Biochemist: The target is bacterial dihydrofolate reductase.

Target sequence: MISMICAIGKNREIGFNQKLLWNLPEDMRHFVKVTSGHTVIMGEKTYQSIGKPLPNRKNIVVTLDKNFTAIGCDVRYSLEEVLSEYKNSTEEIFVIGGGTIYRLALPMADKLYLTLVDDAPEADTFFPDYAEFNQIISEEAMDNGQYKFKFVELTR

Starting minibinder: DKAKKFYKYLKKYVKEIAKKYDDLSEEERQKAKQEVYDELLEYLGDEEDALVLSLTFIGMVDNDAKNEELQDGFLNILALFLNGEGKEVVENQ

Predicted complex (target, then binder):
Amino acid sequence: MISMICAIGKNREIGFNQKLLWNLPEDMRHFVKVTSGHTVIMGEKTYQSIGKPLPNRKNIVVTLDKNFTAIGCDVRYSLEEVLSEYKNSTEEIFVIGGGTIYRLALPMADKLYLTLVDDAPEADTFFPDYAEFNQIISEEAMDNGQYKFKFVELTR
Amino acid sequence: DKAKKFYKYLKKYVKEIAKKYDDLSEEERQKAKQEVYDELLEYLGDEEDALVLSLTFIGMVDNDAKNEELQDGFLNILALFLNGEGKEVVENQ
Repeated sequence: MISMICAIGKNREIGFNQKLLWNLPEDMRHFVKVTSGHTVIMGEKTYQSIGKPLPNRKNIVVTLDKNFTAIGCDVRYSLEEVLSEYKNSTEEIFVIGGGTIYRLALPMADKLYLTLVDDAPEADTFFPDYAEFNQIISEEAMDNGQYKFKFVELTR
Repeated sequence: DKAKKFYKYLKKYVKEIAKKYDDLSEEERQKAKQEVYDELLEYLGDEEDALVLSLTFIGMVDNDAKNEELQDGFLNILALFLNGEGKEVVENQ
């Protein structure tokens, strides 16, 4: 089972100038809780931002750079090949970014864990159009005094 | 009281990193991120709590390391975790 997890703005904003748009500790806690004990799949830039493998997880980094190294991670060169390994698996795995990886993974994804932030900041990176994921499994509204946001779980 | 001492220690460490972060190489940035995680893990004894705080720190420095509102935001959350460290104790009981 292939899941994707991301925080997005009103217009699917996820980043600007290679920076995150929000620093939401509640979202970080949610991310850690949801992905703990699971395989996570990320692109090269996302790995470089995190700076280390996420503990208690199998970490897969997908890159086109044959010289890329990520000690403690499984470095792979084809996202489609990696996702095909999990397509019929009962194991739930998580695509955790960045924007290119989300866009390429969406056609094979079974479930989305979205943090819908009530904000529309300037962005140059966007989550792909997810209109086909129209079945709401779960929804939880949050307000941390600075931002209003929702944790939603969606399927096709 | 232990929590106050650790807070003051980590606050100083995080502020020092934040001042120079934009001038650090990628390798130096990765080392700083690992060091913050290691300090948090050593004190908290809980990998998941240490990871949440570490990701919050990463979000702050990668967004705008010199932004004092973001720095204070991280420090407030750190204080909440240090006051709420009983989550691990409750889970272990």

Structural biologist: All structures here are predicted, and the binding changes come from a model's assessment of each variant's interface, not from measurement.

Biochemist: What does V52A do to the binder?

Structural biologist: Computed binding goes down. V52, on helix 3, rests against the target's M28, R29 and V32, and with alanine the model cannot place the binder reliably. Removing two methyl groups probably leaves that patch underfilled. The starting design remains the incumbent, the best so far.

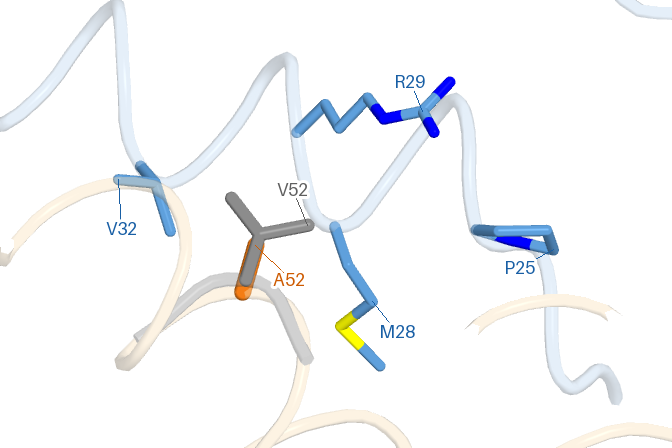
V52A near target P25, M28, R29 and V32, with the old side chain gray, the new one orange and target residues blue. The close-ups each come from a single predicted structure, whose polar contacts are dashed; only those that persist from model to model count as bonds in the text.

Biochemist: How about Q30E, T56D and M60F together?

Structural biologist: That design is predicted to bind far worse. In the incumbent, Q30 lies against target G51, T56 grazes target N23 and M28, and M60 has no consistent partner. The variant has no dependable pose. A charge beside the nonpolar M28 could be costly, but the three mutations cannot be separated.

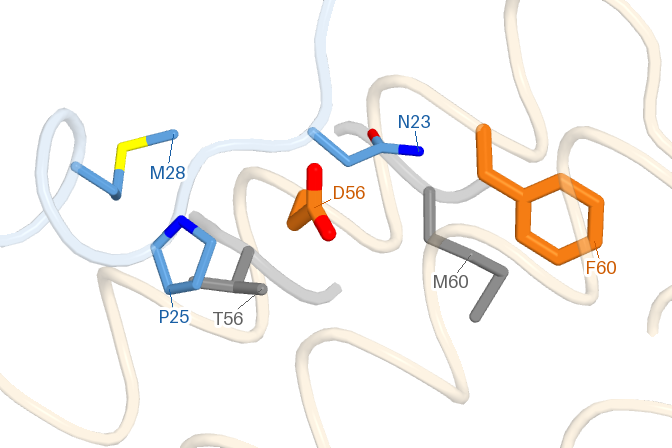
T56D and M60F, with target N23, P25 and M28.

Biochemist: And L55E with G59T, both on helix 3?

Structural biologist: The predicted effect is strongly negative. L55 normally meets the target's M28 and F31, while G59 just reaches target L20. The new contacts are uncertain. Burying glutamate among hydrophobic side chains is a plausible penalty, though threonine may contribute too.

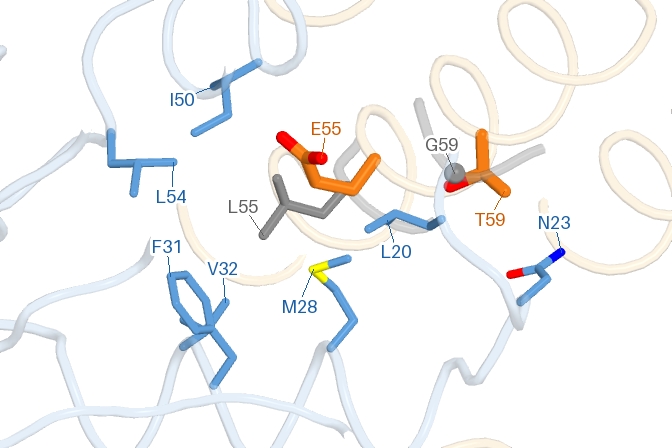
L55E and G59T, with target L20, N23, M28, F31, V32, I50 and L54.

Biochemist: What happens with E26I, K33E and F81I?

Structural biologist: Computed binding falls sharply, and no convincing complex emerges. Beforehand, the binder's E26 brushes target Q48, its K33 hydrogen-bonds to the backbone of target Q48 and S49, and its F81 leans on target R29. Glutamate cannot replace lysine as a hydrogen-bond donor, which may explain part of the loss.

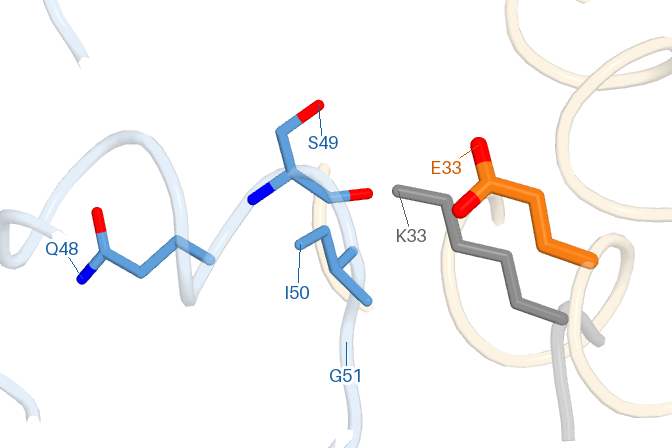
Binder K33E, with target Q48, S49, I50 and G51.

Biochemist: Suppose helix 3 takes I58M and D62Y.

Structural biologist: The pair is predicted to be very harmful. I58 makes a hydrophobic contact with target I50, and D62 hydrogen-bonds to target S49. A flexible methionine and a bulky tyrosine might disturb that fit, but the variant's placement is too uncertain to tell.

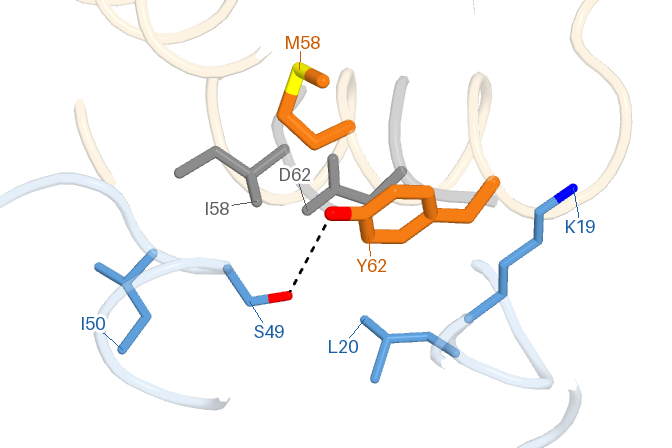
D62Y and I58M, with target K19, L20, S49 and I50.

Biochemist: What about E26L, E39D and S54M?

Structural biologist: Computed binding goes up, and this design becomes the incumbent. On helix 2, L26 settles against target Q48, which glutamate only skims. On helix 3, M54 reaches target K52, whereas serine makes no lasting contact. Position 39 has no regular partner either way. Added nonpolar packing against the carbon portions of those target side chains is a reasonable explanation, although no mutation is isolated.

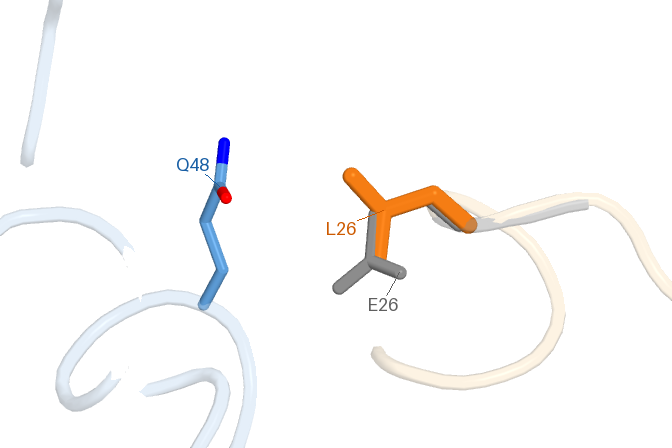
Binder E26L, with target Q48.

Biochemist: On that background, what do Q30L, D62W and E85L do?

Structural biologist: They are predicted to be strongly deleterious, so none is kept. In the incumbent, Q30 hydrogen-bonds to the target's Q48 backbone and lies against target G51, D62 bonds to target S49, and E85, on helix 5, has no consistent partner. The model finds no reliable arrangement for the variant. Leucine cannot make glutamine's side-chain hydrogen bond, and tryptophan may be too bulky beside S49. Both designs with an aromatic residue at 62 fare badly, though each carries other mutations.

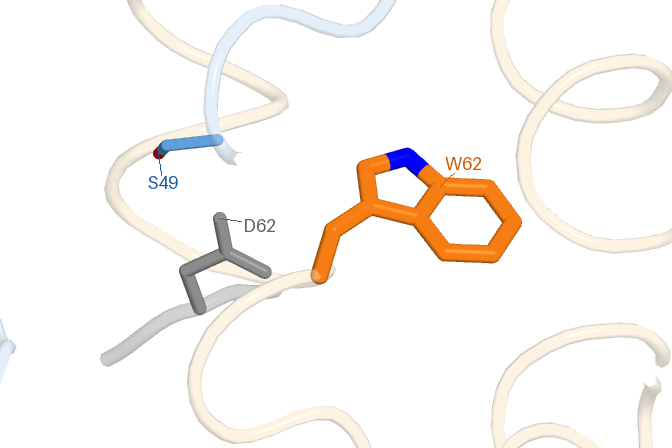
D62W, with target S49.

Biochemist: What does N63Y do?

Structural biologist: It is predicted to be neutral. In this incumbent, N63 only brushes target K19 and L20, whereas tyrosine lies against target L21. Elsewhere, binder E48 gains a salt bridge to target R57, and binder Q93 meets target M142. These contacts bring no clear net benefit, so asparagine stays.

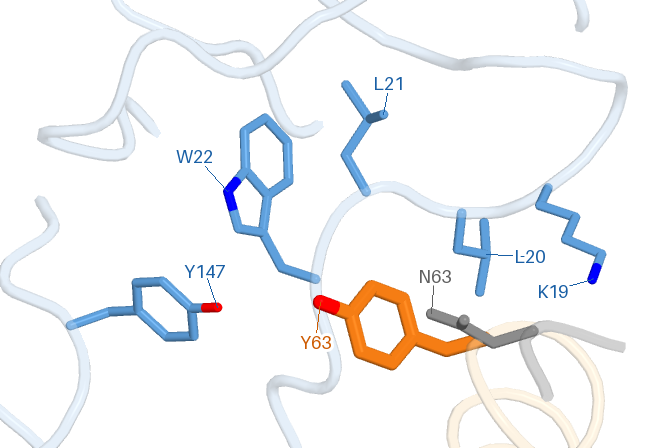
N63Y, with target K19, L20, L21, W22 and Y147.

Biochemist: And E48V, on helix 3?

Structural biologist: That design is predicted to bind worse. Both side chains contact target V32, but only glutamate hydrogen-bonds to target S36. That suggests the polar tip contributes something packing alone cannot supply. E48 is retained.

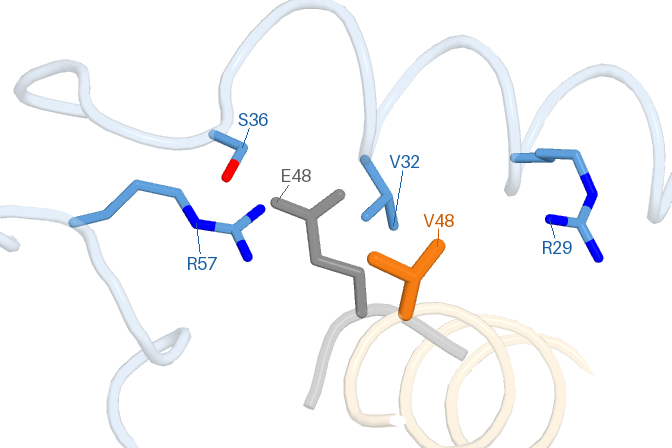
E48V, with target R29, V32, S36 and R57.

Biochemist: How does G59F fare?

Structural biologist: It is predicted to be beneficial and joins the incumbent. Glycine hardly reaches target L20 and N23, while phenylalanine packs against both and against target W22. The ring probably fills unused space, and replacing glycine may also steady helix 3. Binder T56, N63 and V90 gain packing with target M28, K19 and E26, respectively. In exchange, binder Q30 loses its hydrogen bond to the target's Q48 backbone, and L55 loses contact with target F31.

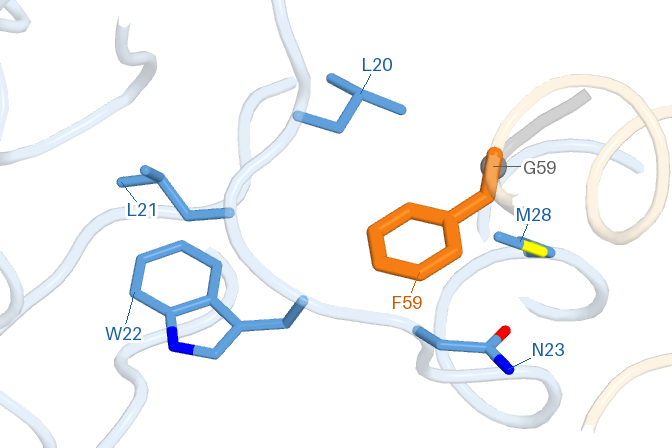
G59F, with target L20, L21, W22, N23 and M28.

Biochemist: What about I58Y, next door?

Structural biologist: Computed binding drops steeply, so isoleucine stays. Tyrosine keeps the contact with target I50 and even adds a hydrogen bond to its backbone, so the contacts do not explain the loss. Perhaps the site suits a compact, branched side chain better than a long aromatic one.

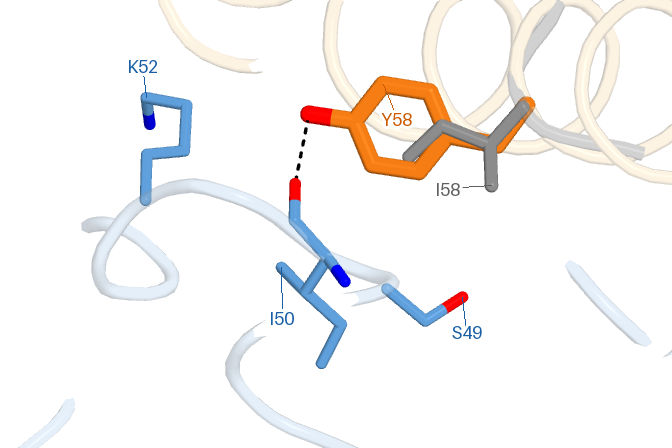
I58Y, with target S49, I50 and K52.

Biochemist: What comes of combining D49L, L55E and I58Q?

Structural biologist: They are predicted to be highly deleterious. The incumbent's D49 forms a salt bridge with target R29, while L55 and I58 cover target M28 and I50. The variant cannot be positioned with confidence. It removes a complementary charge and makes two hydrophobic positions polar, any of which could hurt. Both designs containing L55E fare badly, but neither tests it alone.

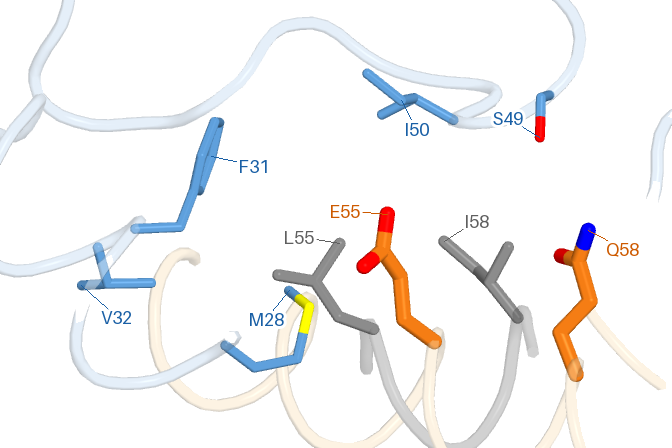
L55E and I58Q, with target M28, F31, V32, S49 and I50.

Biochemist: And N63D with F81L?

Structural biologist: This design is predicted to bind much worse, with no trustworthy pose. In the incumbent, N63 rests against target K19, hydrogen-bonds to it through its own backbone, and also bonds to the target's L20 backbone. F81, on helix 4, only grazes target R29. Aspartate lacks asparagine's side-chain donor, which might matter. Still, tyrosine is tolerated at 63 on an earlier background, and F81L could share the blame.

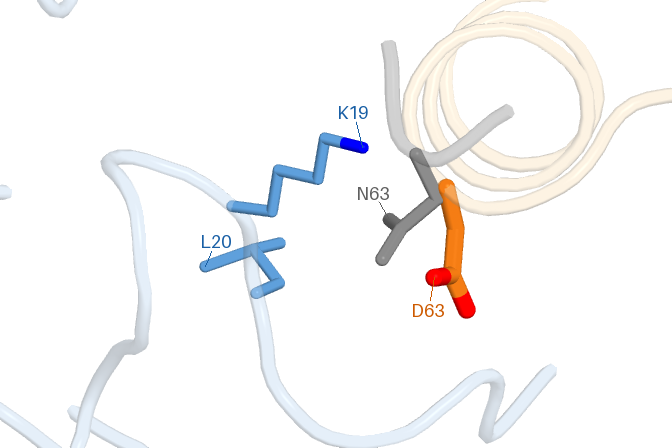
N63D, with target K19 and L20.

Biochemist: What does Q34D do on helix 2?

Structural biologist: Its predicted effect is negative, and it is dropped. Aspartate still touches target K52, as glutamine does, and binder Q30 gains a hydrogen bond to the target's G51 backbone. However, binder L26 and Y37 lose their packing with target Q48 and K52, respectively, and binder K87 comes near the like-charged target R29. Those shifts seem to outweigh any attraction between aspartate and lysine.

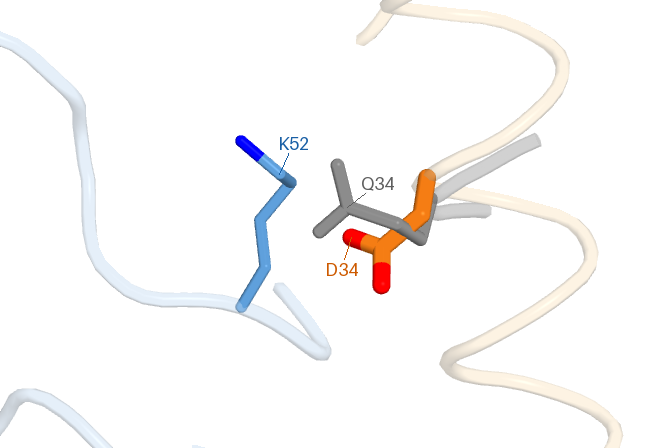
Q34D, with target K52.

Biochemist: How about N92H, on helix 5?

Structural biologist: Computed binding is essentially unchanged, and the incumbent stands. Asparagine lies against target E140 and M142, whereas histidine only skims M142. These contacts appear to contribute little.

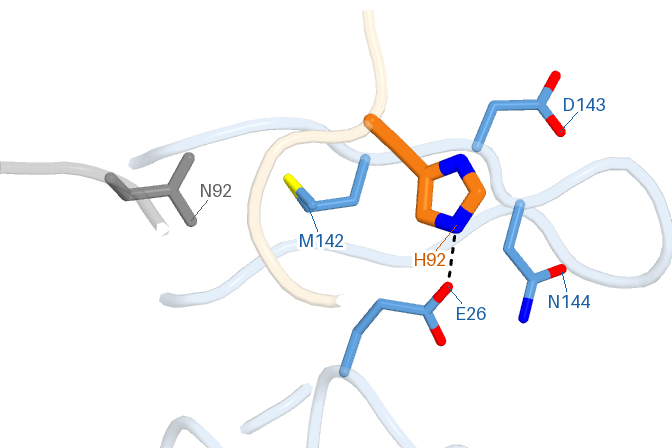
N92H, with the old binder laid onto the new pose, near target E26, M142, D143 and N144.

Biochemist: What happens with L24F and Q34R?

Structural biologist: The pair is predicted to be helpful, and both are kept. Position 24, in a binder loop, makes no lasting contact with the target before or after. R34 preserves the packing against target K52 and adds a hydrogen bond to the target's G51 backbone. Binder Q30 regains its bond to the target's Q48 backbone, while D62 loses its bond to target S49. Considering Q34D as well, reach and hydrogen bonding may matter more here than complementing the lysine's charge, though L24F could also contribute.

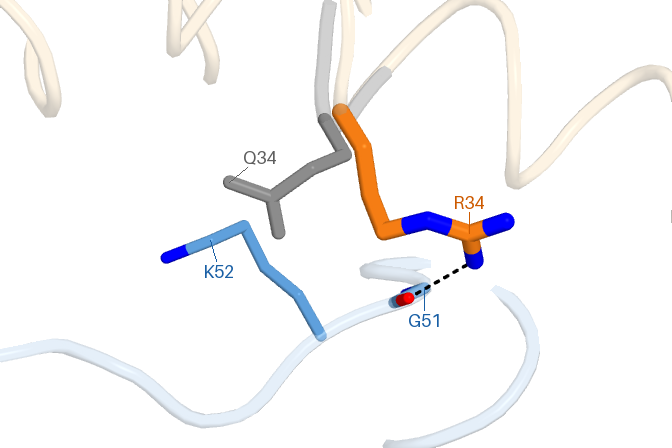
Q34R, with target G51 and K52.

Biochemist: Which design comes out best overall?

Structural biologist: That last one, which is predicted to bind far better than the starting design and has a confidently modelled interface. It carries L24F, E26L, Q34R, E39D, S54M and G59F.

Final minibinder: DKAKKFYKYLKKYVKEIAKKYDDFSLEERQKAKREVYDDLLEYLGDEEDALVLMLTFIFMVDNDAKNEELQDGFLNILALFLNGEGKEVVENQ

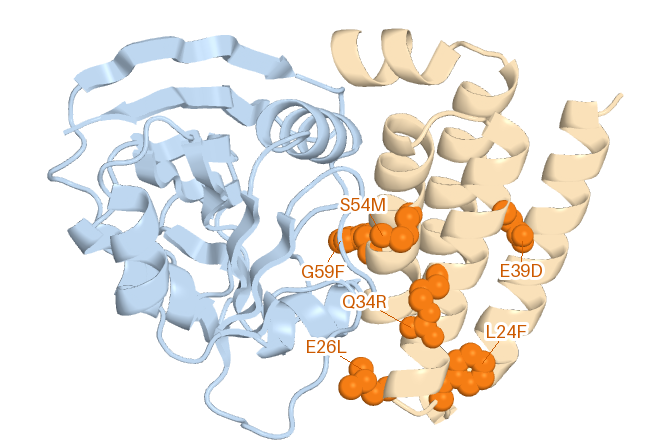
The whole final complex, with the target pale blue, the binder pale orange and the side chains that differ from the start as orange spheres.

Biochemist: So what does this target want from a binder?

Structural biologist: The predictions favor a closely fitted hydrophobic face on helix 3. Binder L51, V52 and L55 cover the patch around target M28, V32 and L54, a branched I58 meets target I50, and an aromatic ring at 59 lies against target L20, W22 and N23. G59F is the only gain traced to a single mutation. Nonpolar side chains at binder 26 and 54, beside target Q48 and K52, are favored as part of a group.

Around that face, the predictions favor polar groups with the reach to find partners. On helix 2, binder Q30, K33 and R34 donate hydrogen bonds to the target's backbone at Q48, S49 and G51. On helix 3, glutamate does better than valine at 48, and D49 pairs with target R29. Position 92 looks more forgiving.

They disfavor shrinking binder V52 to alanine, enlarging I58 to tyrosine, and putting a short acidic side chain at 34. Acidic residues at 33, 55, 56 or 63 and bulky aromatics at 62 also look best avoided, although that evidence comes only from designs with several mutations at once.